Editing a minibinder against a Streptococcus DUF1722 domain-containing protein

The target was a DUF1722 domain-containing protein from Streptococcus.

Target sequence: MVEKSIKKQAEELWARYKYEVLSQSPKIYLEIRQYLKSDVVDLSEVHRLIEQARGMEENRQYVYTAMQHMWGYFKKVARPEEKRDFLFRLEQYAAGSVDKGTLIKALQDLLKHYPNTYLSNTSILKEDDE

Starting binder sequence: GGSGESSEEVREELEAVEDLAKIQLEEAVAKGLDEEEAKELLEEMLEAAKAYKKDPDSEELLNALDRAEQRVVAAISQ

This is the structural model for those sequences.
Amino acid sequence: MVEKSIKKQAEELWARYKYEVLSQSPKIYLEIRQYLKSDVVDLSEVHRLIEQARGMEENRQYVYTAMQHMWGYFKKVARPEEKRDFLFRLEQYAAGSVDKGTLIKALQDLLKHYPNTYLSNTSILKEDDE
Amino acid sequence: GGSGESSEEVREELEAVEDLAKIQLEEAVAKGLDEEEAKELLEEMLEAAKAYKKDPDSEELLNALDRAEQRVVAAISQ
């Protein structure tokens, strides 16, 4: 009973934080994926790895990649102008002209317009200030 | 899977994993990982992912993909 609930809790925790982790550390992202393939997992280990990634300094290339993959959920539903606008903002971020918050806001706006249950609870797009 | 994740979501996640593996293996080569080893690891993972995407009900193909990803993670963790 506890083991079944713990594995599901770990998977739900991961689903919530995976894009935040992706934006901070692709290495830790891949490590958590491997850890969760085990039959028995420790919820505190998943928390530890998530917090390790969250404590890292911002890397523009990792953030760029994470934003591209979240954008992937909208590319088939977004209008051509929405696509051009988002891809332009990605270029601005890569060039250093805008910050990460600009991309987060753009994705939050897309999520409001095109609801997506997979992204609705993701920590990086929550409307809380972090 | 059948737990509420769509096949499109699975494909999007695998594409992310493929991109991350490429980036992380390139960084590992810059830090001393053997370049031919990195190429073999990436090729094996991309080939396994391609096969799995064509037959996502196959436990054998999923296991092969999981093993290929595990080898990548082991290499980038050194």
């Amino acid at each position: 009973m506890v083991e079944k609930s713990i594995k599901k809790q770990a998977e739900e925790l991961w689903a919530r934080y995976k894009y935040e982790v992706l934006s901070q550390s692709p290495k830790i992202y891949l490590e958590i994926r491997q850890y969760l393939k085990s039959d028995v997992v420790d919820l505190s280990e998943v928390h530890r790895l998530i917090e390790q990634a969250r404590g890292m300094e911002e890397n523009r290339q990792y953030v760029y990649t994470a934003m591209q993959h979240m954008w992937g959920y909208f590319k088939k539903v977004a209008r051509p102008e929405e696509k051009r606008d988002f891809l332009f903002r990605l270029e601005q971020y890569a060039a250093g002209s805008v910050d990460k918050g600009t991309l987060i806001k753009a994705l939050q706006d897309l999520l409001k317009h095109y609801p997506n249950t997979y992204l609705s609870n993701t920590s990086i797009l929550k409307e809380d200030d972090e | 899977g059948g737990s509420g994740e769509s096949s499109e979501e699975v494909r999007e996640e695998l594409e992310a994993v493929e991109d991350l593996a490429k980036i992380q293996l390139e960084e590992a080569v810059a830090k001393g990982l053997d370049e031919e080893e990195a190429k073999e690891l990436l090729e094996e993972m991309l080939e396994a992912a391609k096969a799995y995407k064509k037959d996502p009900d196959s436990e054998e193909l999923l296991n092969a993909l999981d093993r290929a990803e595990q080898r990548v993670v082991a290499a980038i963790s050194q």

All structures, and every judgment of whether an edit strengthened, weakened or preserved binding, came from computation rather than measurement.

Trial 1 applied Leu20Ile + Lys39Glu + Val73Leu to the starting binder. Leu20, in helix 1, lay against the target's Leu22, Pro26, Tyr29 and Leu30. Val73, in helix 3, met the target's Leu30, Glu31 and Gln34, while Lys39, in helix 2, had no lasting contact. The variant was predicted to bind more avidly than the start and became the running best. Ile20 kept the same neighbors, Leu73 kept Leu30 and Glu31, and Glu39 stayed clear. The binder's Ile23 also reached target Thr65, and its Glu69 gained a hydrogen bond to target Gln34. A better hydrophobic fit around Leu30 was plausible, though no single edit could be credited.

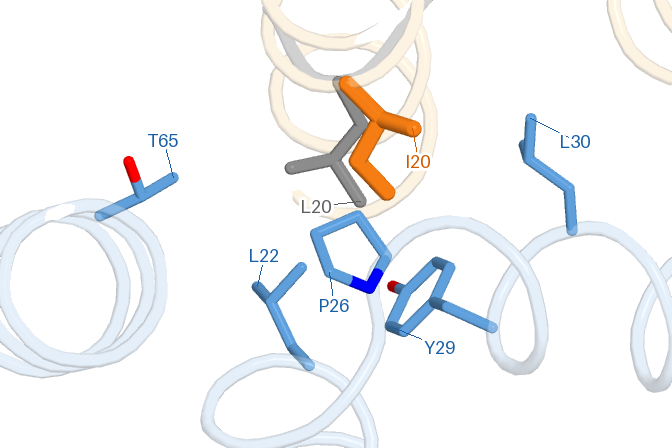
Leu20Ile beside target Leu22, Pro26, Tyr29 and Leu30, with the old side chain gray, the new one orange and target residues blue. In every panel, a dashed line is a polar contact in that particular model; some don't hold up in repeat predictions, and the text doesn't count them.

Trial 2 was Asp19Thr, at a helix 1 residue that hydrogen-bonded to the target's His69. Probably, this left the binder holding the target just as tightly, and the running best stood. Thr19 gave up the bond and rested against target Thr65, perhaps an even exchange.

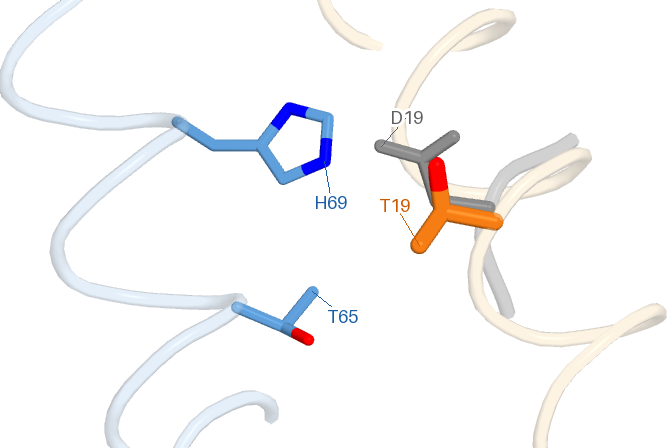
Asp19Thr with target Thr65 and His69.

Trial 3 combined Ile20Val + Glu27Phe. Ile20 occupied the hydrophobic patch around target Leu30, and Glu27, further along helix 1, lay against target Tyr62 and hydrogen-bonded to it. Here the pair lowered predicted binding and was dropped. The shorter Val20 no longer reached Leu22 or Tyr29. Phe27 still touched Tyr62 but could not hydrogen-bond, and the binder's Gln24 lost its own bond to that tyrosine. Either thinner packing or the missing polar contacts could have been responsible.

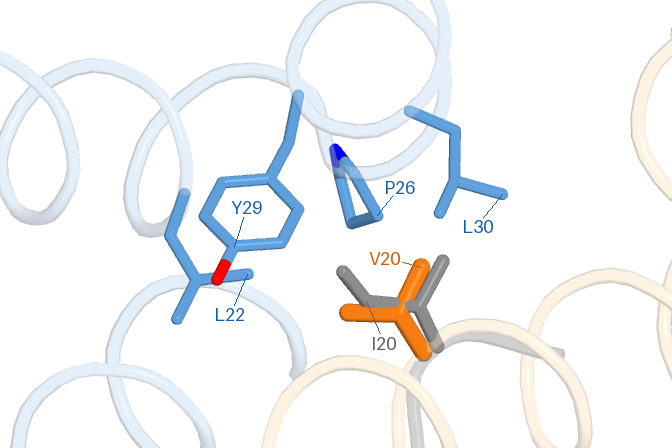
Ile20Val with target Leu22, Pro26, Tyr29 and Leu30.

Trial 4 made Glu69Leu + Leu73Thr in helix 3. Glu69 formed a salt bridge with target Arg33 and a hydrogen bond with Gln34, while Leu73 covered target Leu30 and Glu31. The variant was likely to bind far less avidly than the running best and was discarded. Both new side chains only grazed the target, and the binder's Ile76 left target Lys27. Its Asp66 picked up a salt bridge to Arg33, apparently too little to replace both a charged and a hydrophobic anchor.

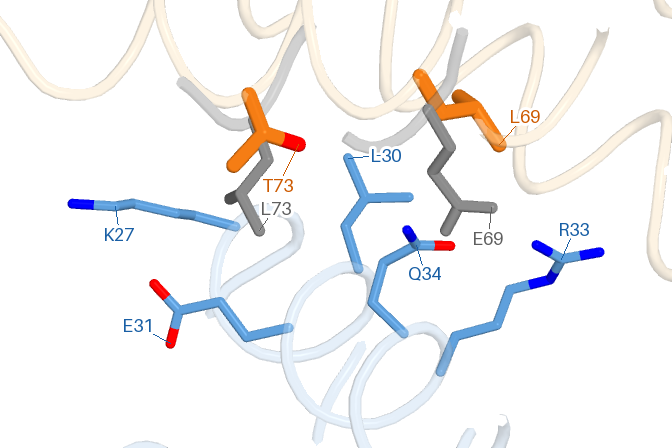
Glu69Leu + Leu73Thr near target Leu30, Glu31, Arg33 and Gln34.

Trial 5 was Glu12Gly + Glu15Ser + Asp19Thr, all in helix 1. Glu12 and Asp19 hydrogen-bonded to target His69, Glu15 brushed it, and Glu12 also leaned on target Tyr73. Probably, these edits left the binder gripping much less tightly, and none was kept. The variant could not be placed reliably on the target, so its contacts were unknown. Since Asp19Thr alone had been tolerated, suspicion fell on the other edits or on removing all the acids near His69 together. Glycine also tends to destabilize helices.

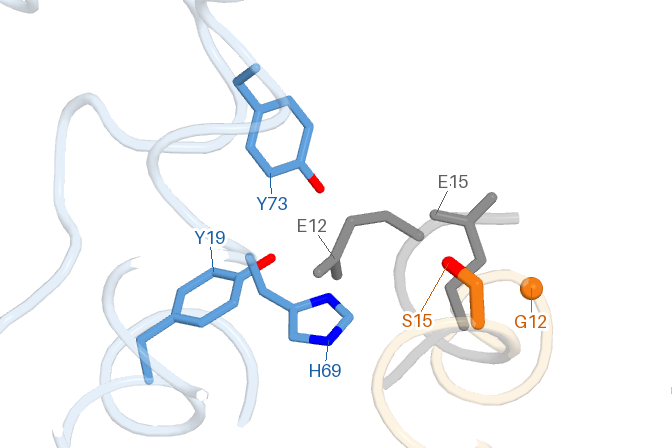
Glu12Gly + Glu15Ser laid onto the earlier design's pose, near target Tyr19, His69 and Tyr73.

Trial 6 was Glu8Ile, early in helix 1, where the glutamate only skimmed the target's Tyr73. Here the edit raised predicted binding, giving a new running best. Ile8 settled against Tyr73, while the binder's Glu12 gained contact with target Gly72 and its Leu73 with target Gln34. Firmer contact with the aromatic ring, for which a branched hydrocarbon is well suited, was the likely reason.

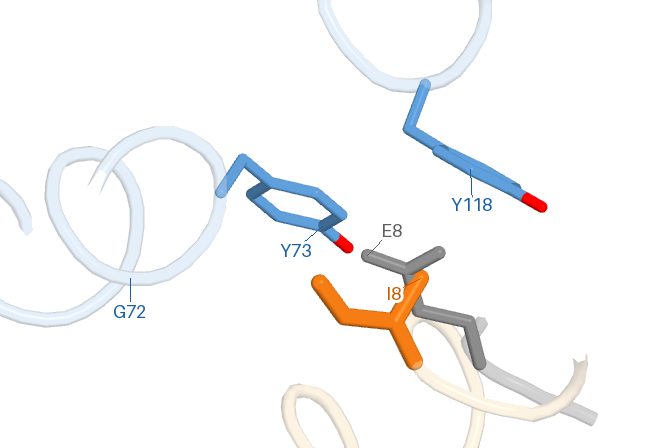
Glu8Ile with target Gly72, Tyr73 and Tyr118.

Trial 7 paired Glu15Thr + Ala16His. Glu15 lay at the fringe of target His69, and the small Ala16 sat directly against it. The variant was expected to bind less avidly than the running best and was set aside. Thr15 touched His69, and His16 hydrogen-bonded to the target's Tyr19 and His69 while also reaching Tyr29. However, the Gly72 and Gln34 contacts gained in trial 6 disappeared. The added contacts did not explain the decline, although a bulky ring in alanine's place may have shifted the binder.

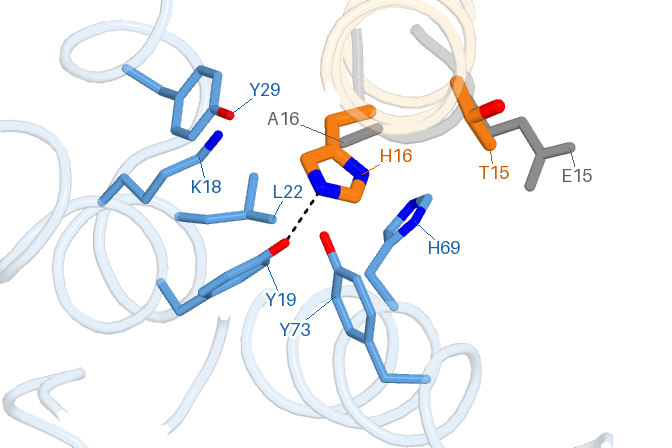
Glu15Thr + Ala16His among target Tyr19, Tyr29 and His69.

Trial 8 was Glu69Gln, at the binder residue linked to target Arg33 and Gln34. Probably, this left the binder attached far less tightly, and glutamate was retained. Gln69 held no consistent contact, and the binder's Glu12 and Ile76 lost touch with target Gly72 and Lys27, respectively. Glutamine is nearly the same shape as glutamate but neutral, so this single edit pointed to the negative charge facing Arg33 as the important feature.

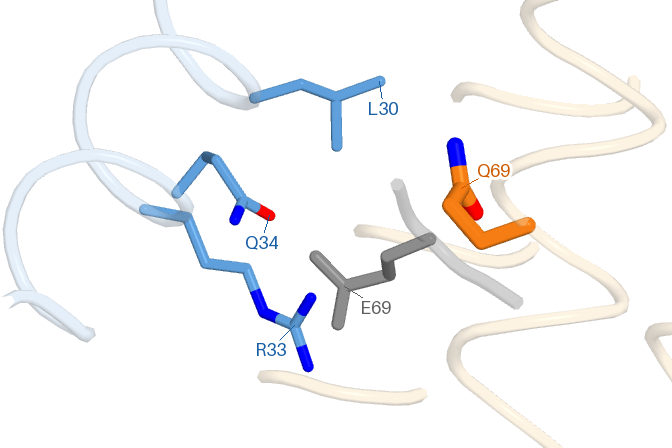
Glu69Gln with target Leu30, Arg33 and Gln34.

Trial 9 joined Gln24Leu + Glu26Ser in helix 1. Gln24 rested on target Pro26 and Lys27 and hydrogen-bonded to Tyr62, whereas Glu26 had no regular partner. Here the edits raised predicted binding, and both entered the running best. Leu24 lost the hydrogen bond but stayed on Pro26 and Lys27, Ser26 remained off the target, and the binder's Glu9 reached target Tyr73. Leucine may have better suited the proline ring and the lysine's hydrocarbon stem, although its effect was not separated from that of Ser26.

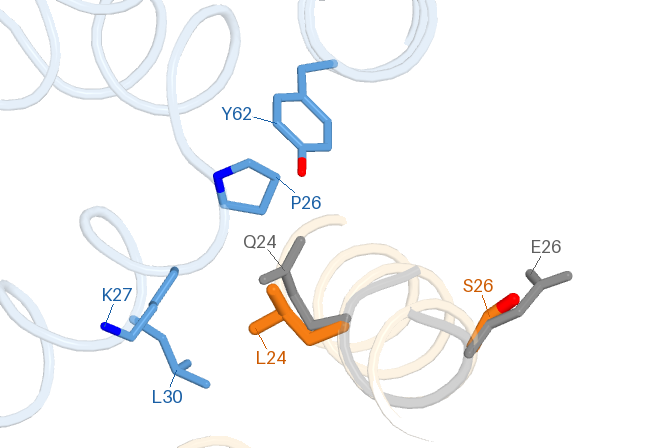
Gln24Leu + Glu26Ser near target Pro26, Lys27, Leu30 and Tyr62.

Trial 10 was Gln70Arg, at a helix 3 residue hydrogen-bonded to the target's Gln34. The variant was likely to bind about as well as the running best and was not adopted. Arg70 lay against Gln34 without the bond, suggesting that another long polar side chain could serve here.

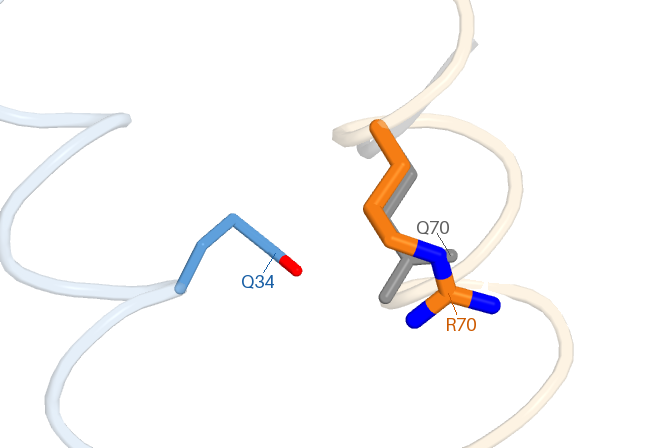
Gln70Arg beside target Gln34.

Trial 11 made Glu15Leu + Val17Gln + Leu24Tyr. Glu15 brushed target His69, Val17 nestled against target Leu30 and Arg33, and Leu24 covered target Pro26 and Lys27. Probably, the combination left binding much weaker, and it was dropped. Leu15 remained marginal, and Tyr24 added a hydrogen bond to target Tyr62. Gln17 hydrogen-bonded to Arg33 but left Leu30, and the binder's Glu13 no longer lay against target Tyr29. Placing a polar group at the hydrophobic patch was one possible cause, and the bulk of Tyr24 another.

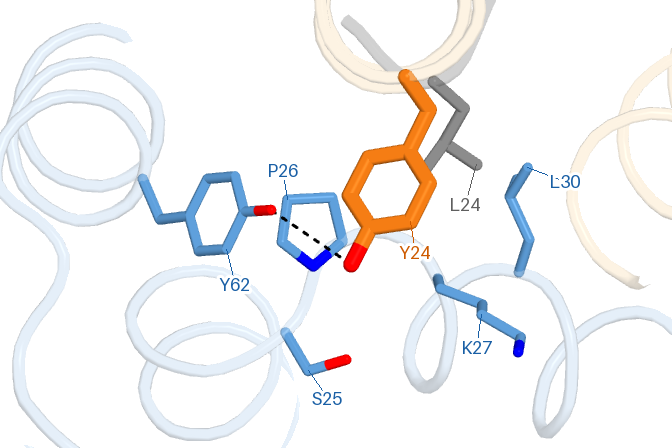
Leu24Tyr with target Pro26, Lys27 and Tyr62.

Trial 12 was Gly1Asn, in the binder's N-terminal loop, which had no persistent contact with the target. Here the edit kept predicted binding steady and was not carried forward. Asn1 was equally uninvolved, which probably explained the result.

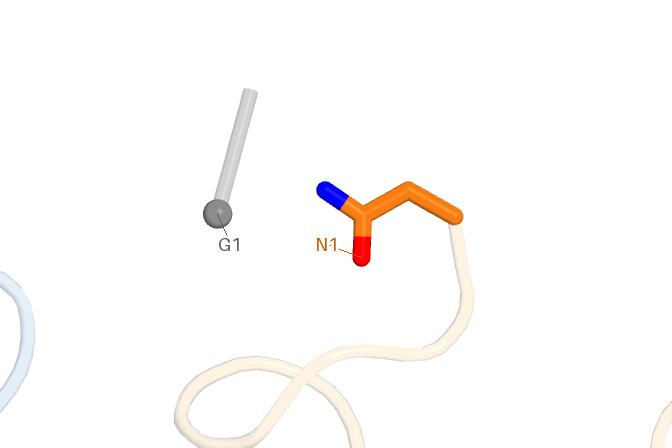
Gly1Asn, with the old binder laid onto the new pose and no target residue near enough to draw.

Trial 13 combined Ile8Asp + Ile20Val + Gln70Arg. Ile8 touched target Tyr73, Ile20 sat in the patch around target Leu30, and Gln70 bonded to target Gln34. The variant was expected to bind about as well as the running best, which stayed unchanged. Asp8 kept Tyr73 and added a salt bridge to target Lys76, and Arg70 again lay against Gln34. Val20 lost Leu22 but this time retained Tyr29. The salt bridge may have offset lost packing, or valine may have cost little, which would implicate Glu27Phe in trial 3.

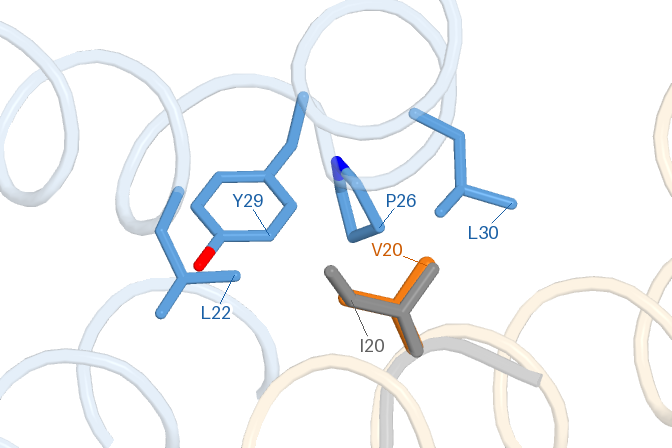
Ile20Val against target Leu22, Pro26, Tyr29 and Leu30.

Trial 14 was Glu5Met + Met45Leu. Glu5, in the N-terminal loop, just reached target Lys18, and Met45, in helix 2, had no stable contact. Probably, the pair left the binder holding on just as tightly, and neither edit was kept. Neither new residue engaged the target, so there was apparently little to gain or lose.

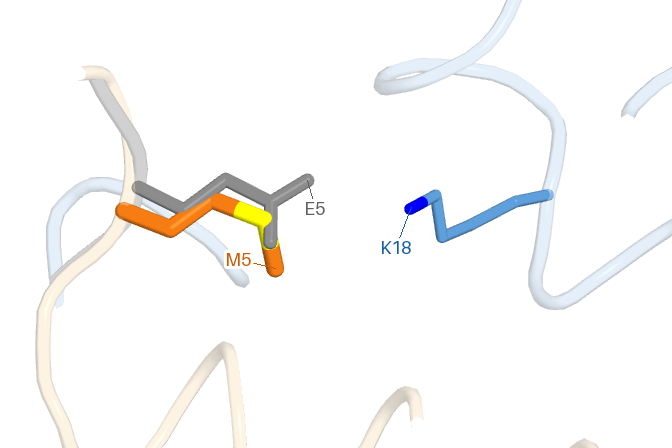
Glu5Met near target Lys18.

Trial 15 made Glu9Ser + Val17Tyr + Glu27Ile along helix 1. Glu9 lay against the target's Tyr73 and Tyr118, Val17 against its Leu30 and Arg33, and Glu27 hydrogen-bonded to its Tyr62. Here the edits sharply lowered predicted binding and were discarded. Tyr17 kept its neighbors and added a hydrogen bond to Arg33, but Ser9 lost contact and Ile27 only grazed Tyr62. The binder's Ile8 also left Tyr73, and its Glu12 lost the bond to target His69. The helix seemed to have loosened at both ends, through shorter side chains there or a larger one in the middle.

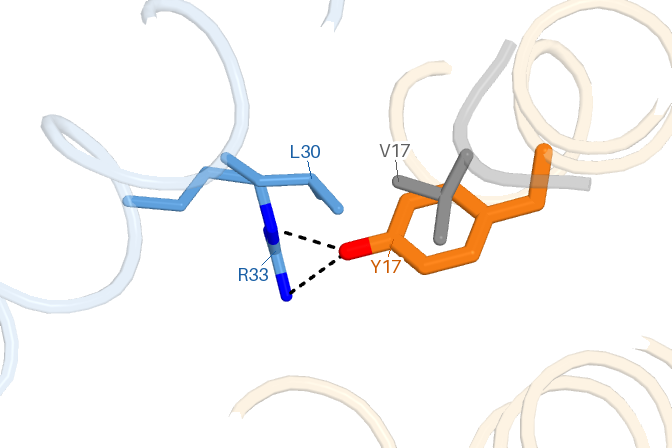
Val17Tyr with target Leu30 and Arg33.

Trial 16 was Glu12Leu + Glu13Asn + Glu69Lys. Glu12 engaged the target's His69, Gly72 and Tyr73. Glu13 formed salt bridges with target Lys18 and Arg33 and a hydrogen bond with Tyr29, and Glu69 also paired with Arg33. The variant was likely to bind far less avidly than the running best and was dropped. Leu12 retained much of the packing and a backbone hydrogen bond to His69, but Asn13 kept only a hydrogen bond to Lys18, and Lys69 brought positive charge close to Arg33. A new salt bridge from the binder's Glu9 to Lys18 apparently could not make up for leaving Arg33 without these acidic partners.

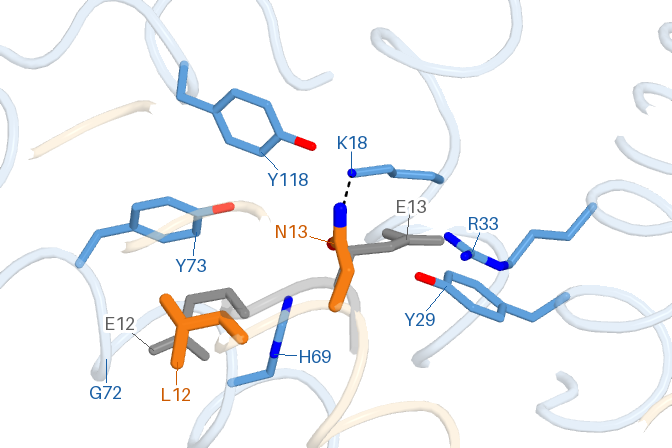
Glu12Leu + Glu13Asn among target Lys18, Tyr29, Arg33, His69 and Tyr73.

Trial 17 paired Glu13Lys + Asp66Gln. Glu13 bridged target Lys18 and Arg33 and bonded to Tyr29, while Asp66, in helix 3, touched target Lys37. Probably, these edits left the binder much more weakly bound, and they were not kept. Gln66 stayed on Lys37 and added a backbone hydrogen bond to target Gln34, but Lys13 merely brushed Lys18. Reversing the charge beside basic target residues was the likelier cause, though it was not tested alone.

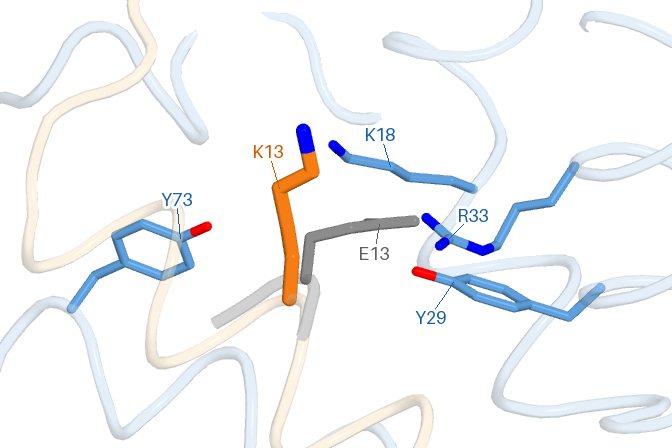
Glu13Lys with target Lys18, Tyr29 and Arg33.

The best design overall came from trial 9 and carried Glu8Ile + Leu20Ile + Gln24Leu + Glu26Ser + Lys39Glu + Val73Leu. It was predicted to bind far better than the start, with a confidently modelled interface.

Final binder sequence: GGSGESSIEVREELEAVEDIAKILLSEAVAKGLDEEEAEELLEEMLEAAKAYKKDPDSEELLNALDRAEQRVLAAISQ

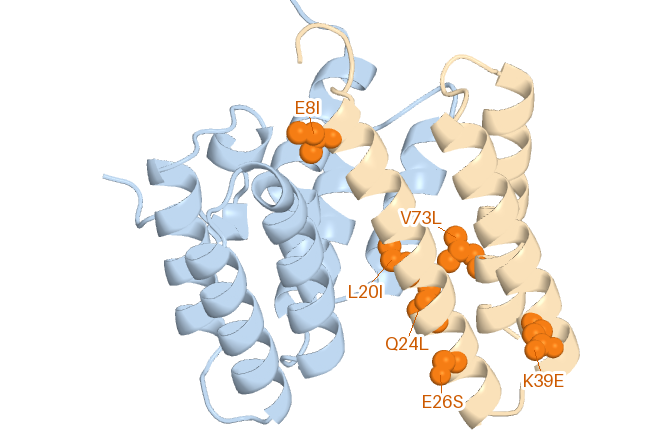
The final complex, with the target pale blue, the binder pale orange and side chains that differ from the start as orange spheres.

The predictions favored a binder that met this target with helices 1 and 3, placing acids beside a hydrophobic center. The clearest need was a negative charge at binder position 69, facing target Arg33, with Glu13 probably playing a similar part toward Lys18 and Arg33. Aliphatic side chains at binder positions 17, 20, 24 and 73 covered the surface around target Pro26 and Leu30. Position 8 benefited from contact with target Tyr73, made by isoleucine or, in one combination, by an aspartate that also reached Lys76. Variants that replaced the binder's Glu12 or Glu27, which hydrogen-bonded to target His69 and Tyr62 respectively, fared worse, though always alongside other edits.

The predictions argued against neutral or positive residues at binder positions 13 and 69 and, more tentatively, against larger side chains at 16 and 17, even when these added hydrogen bonds. Positions 1, 5, 19, 45 and 70 tolerated the substitutions tried without any predicted gain.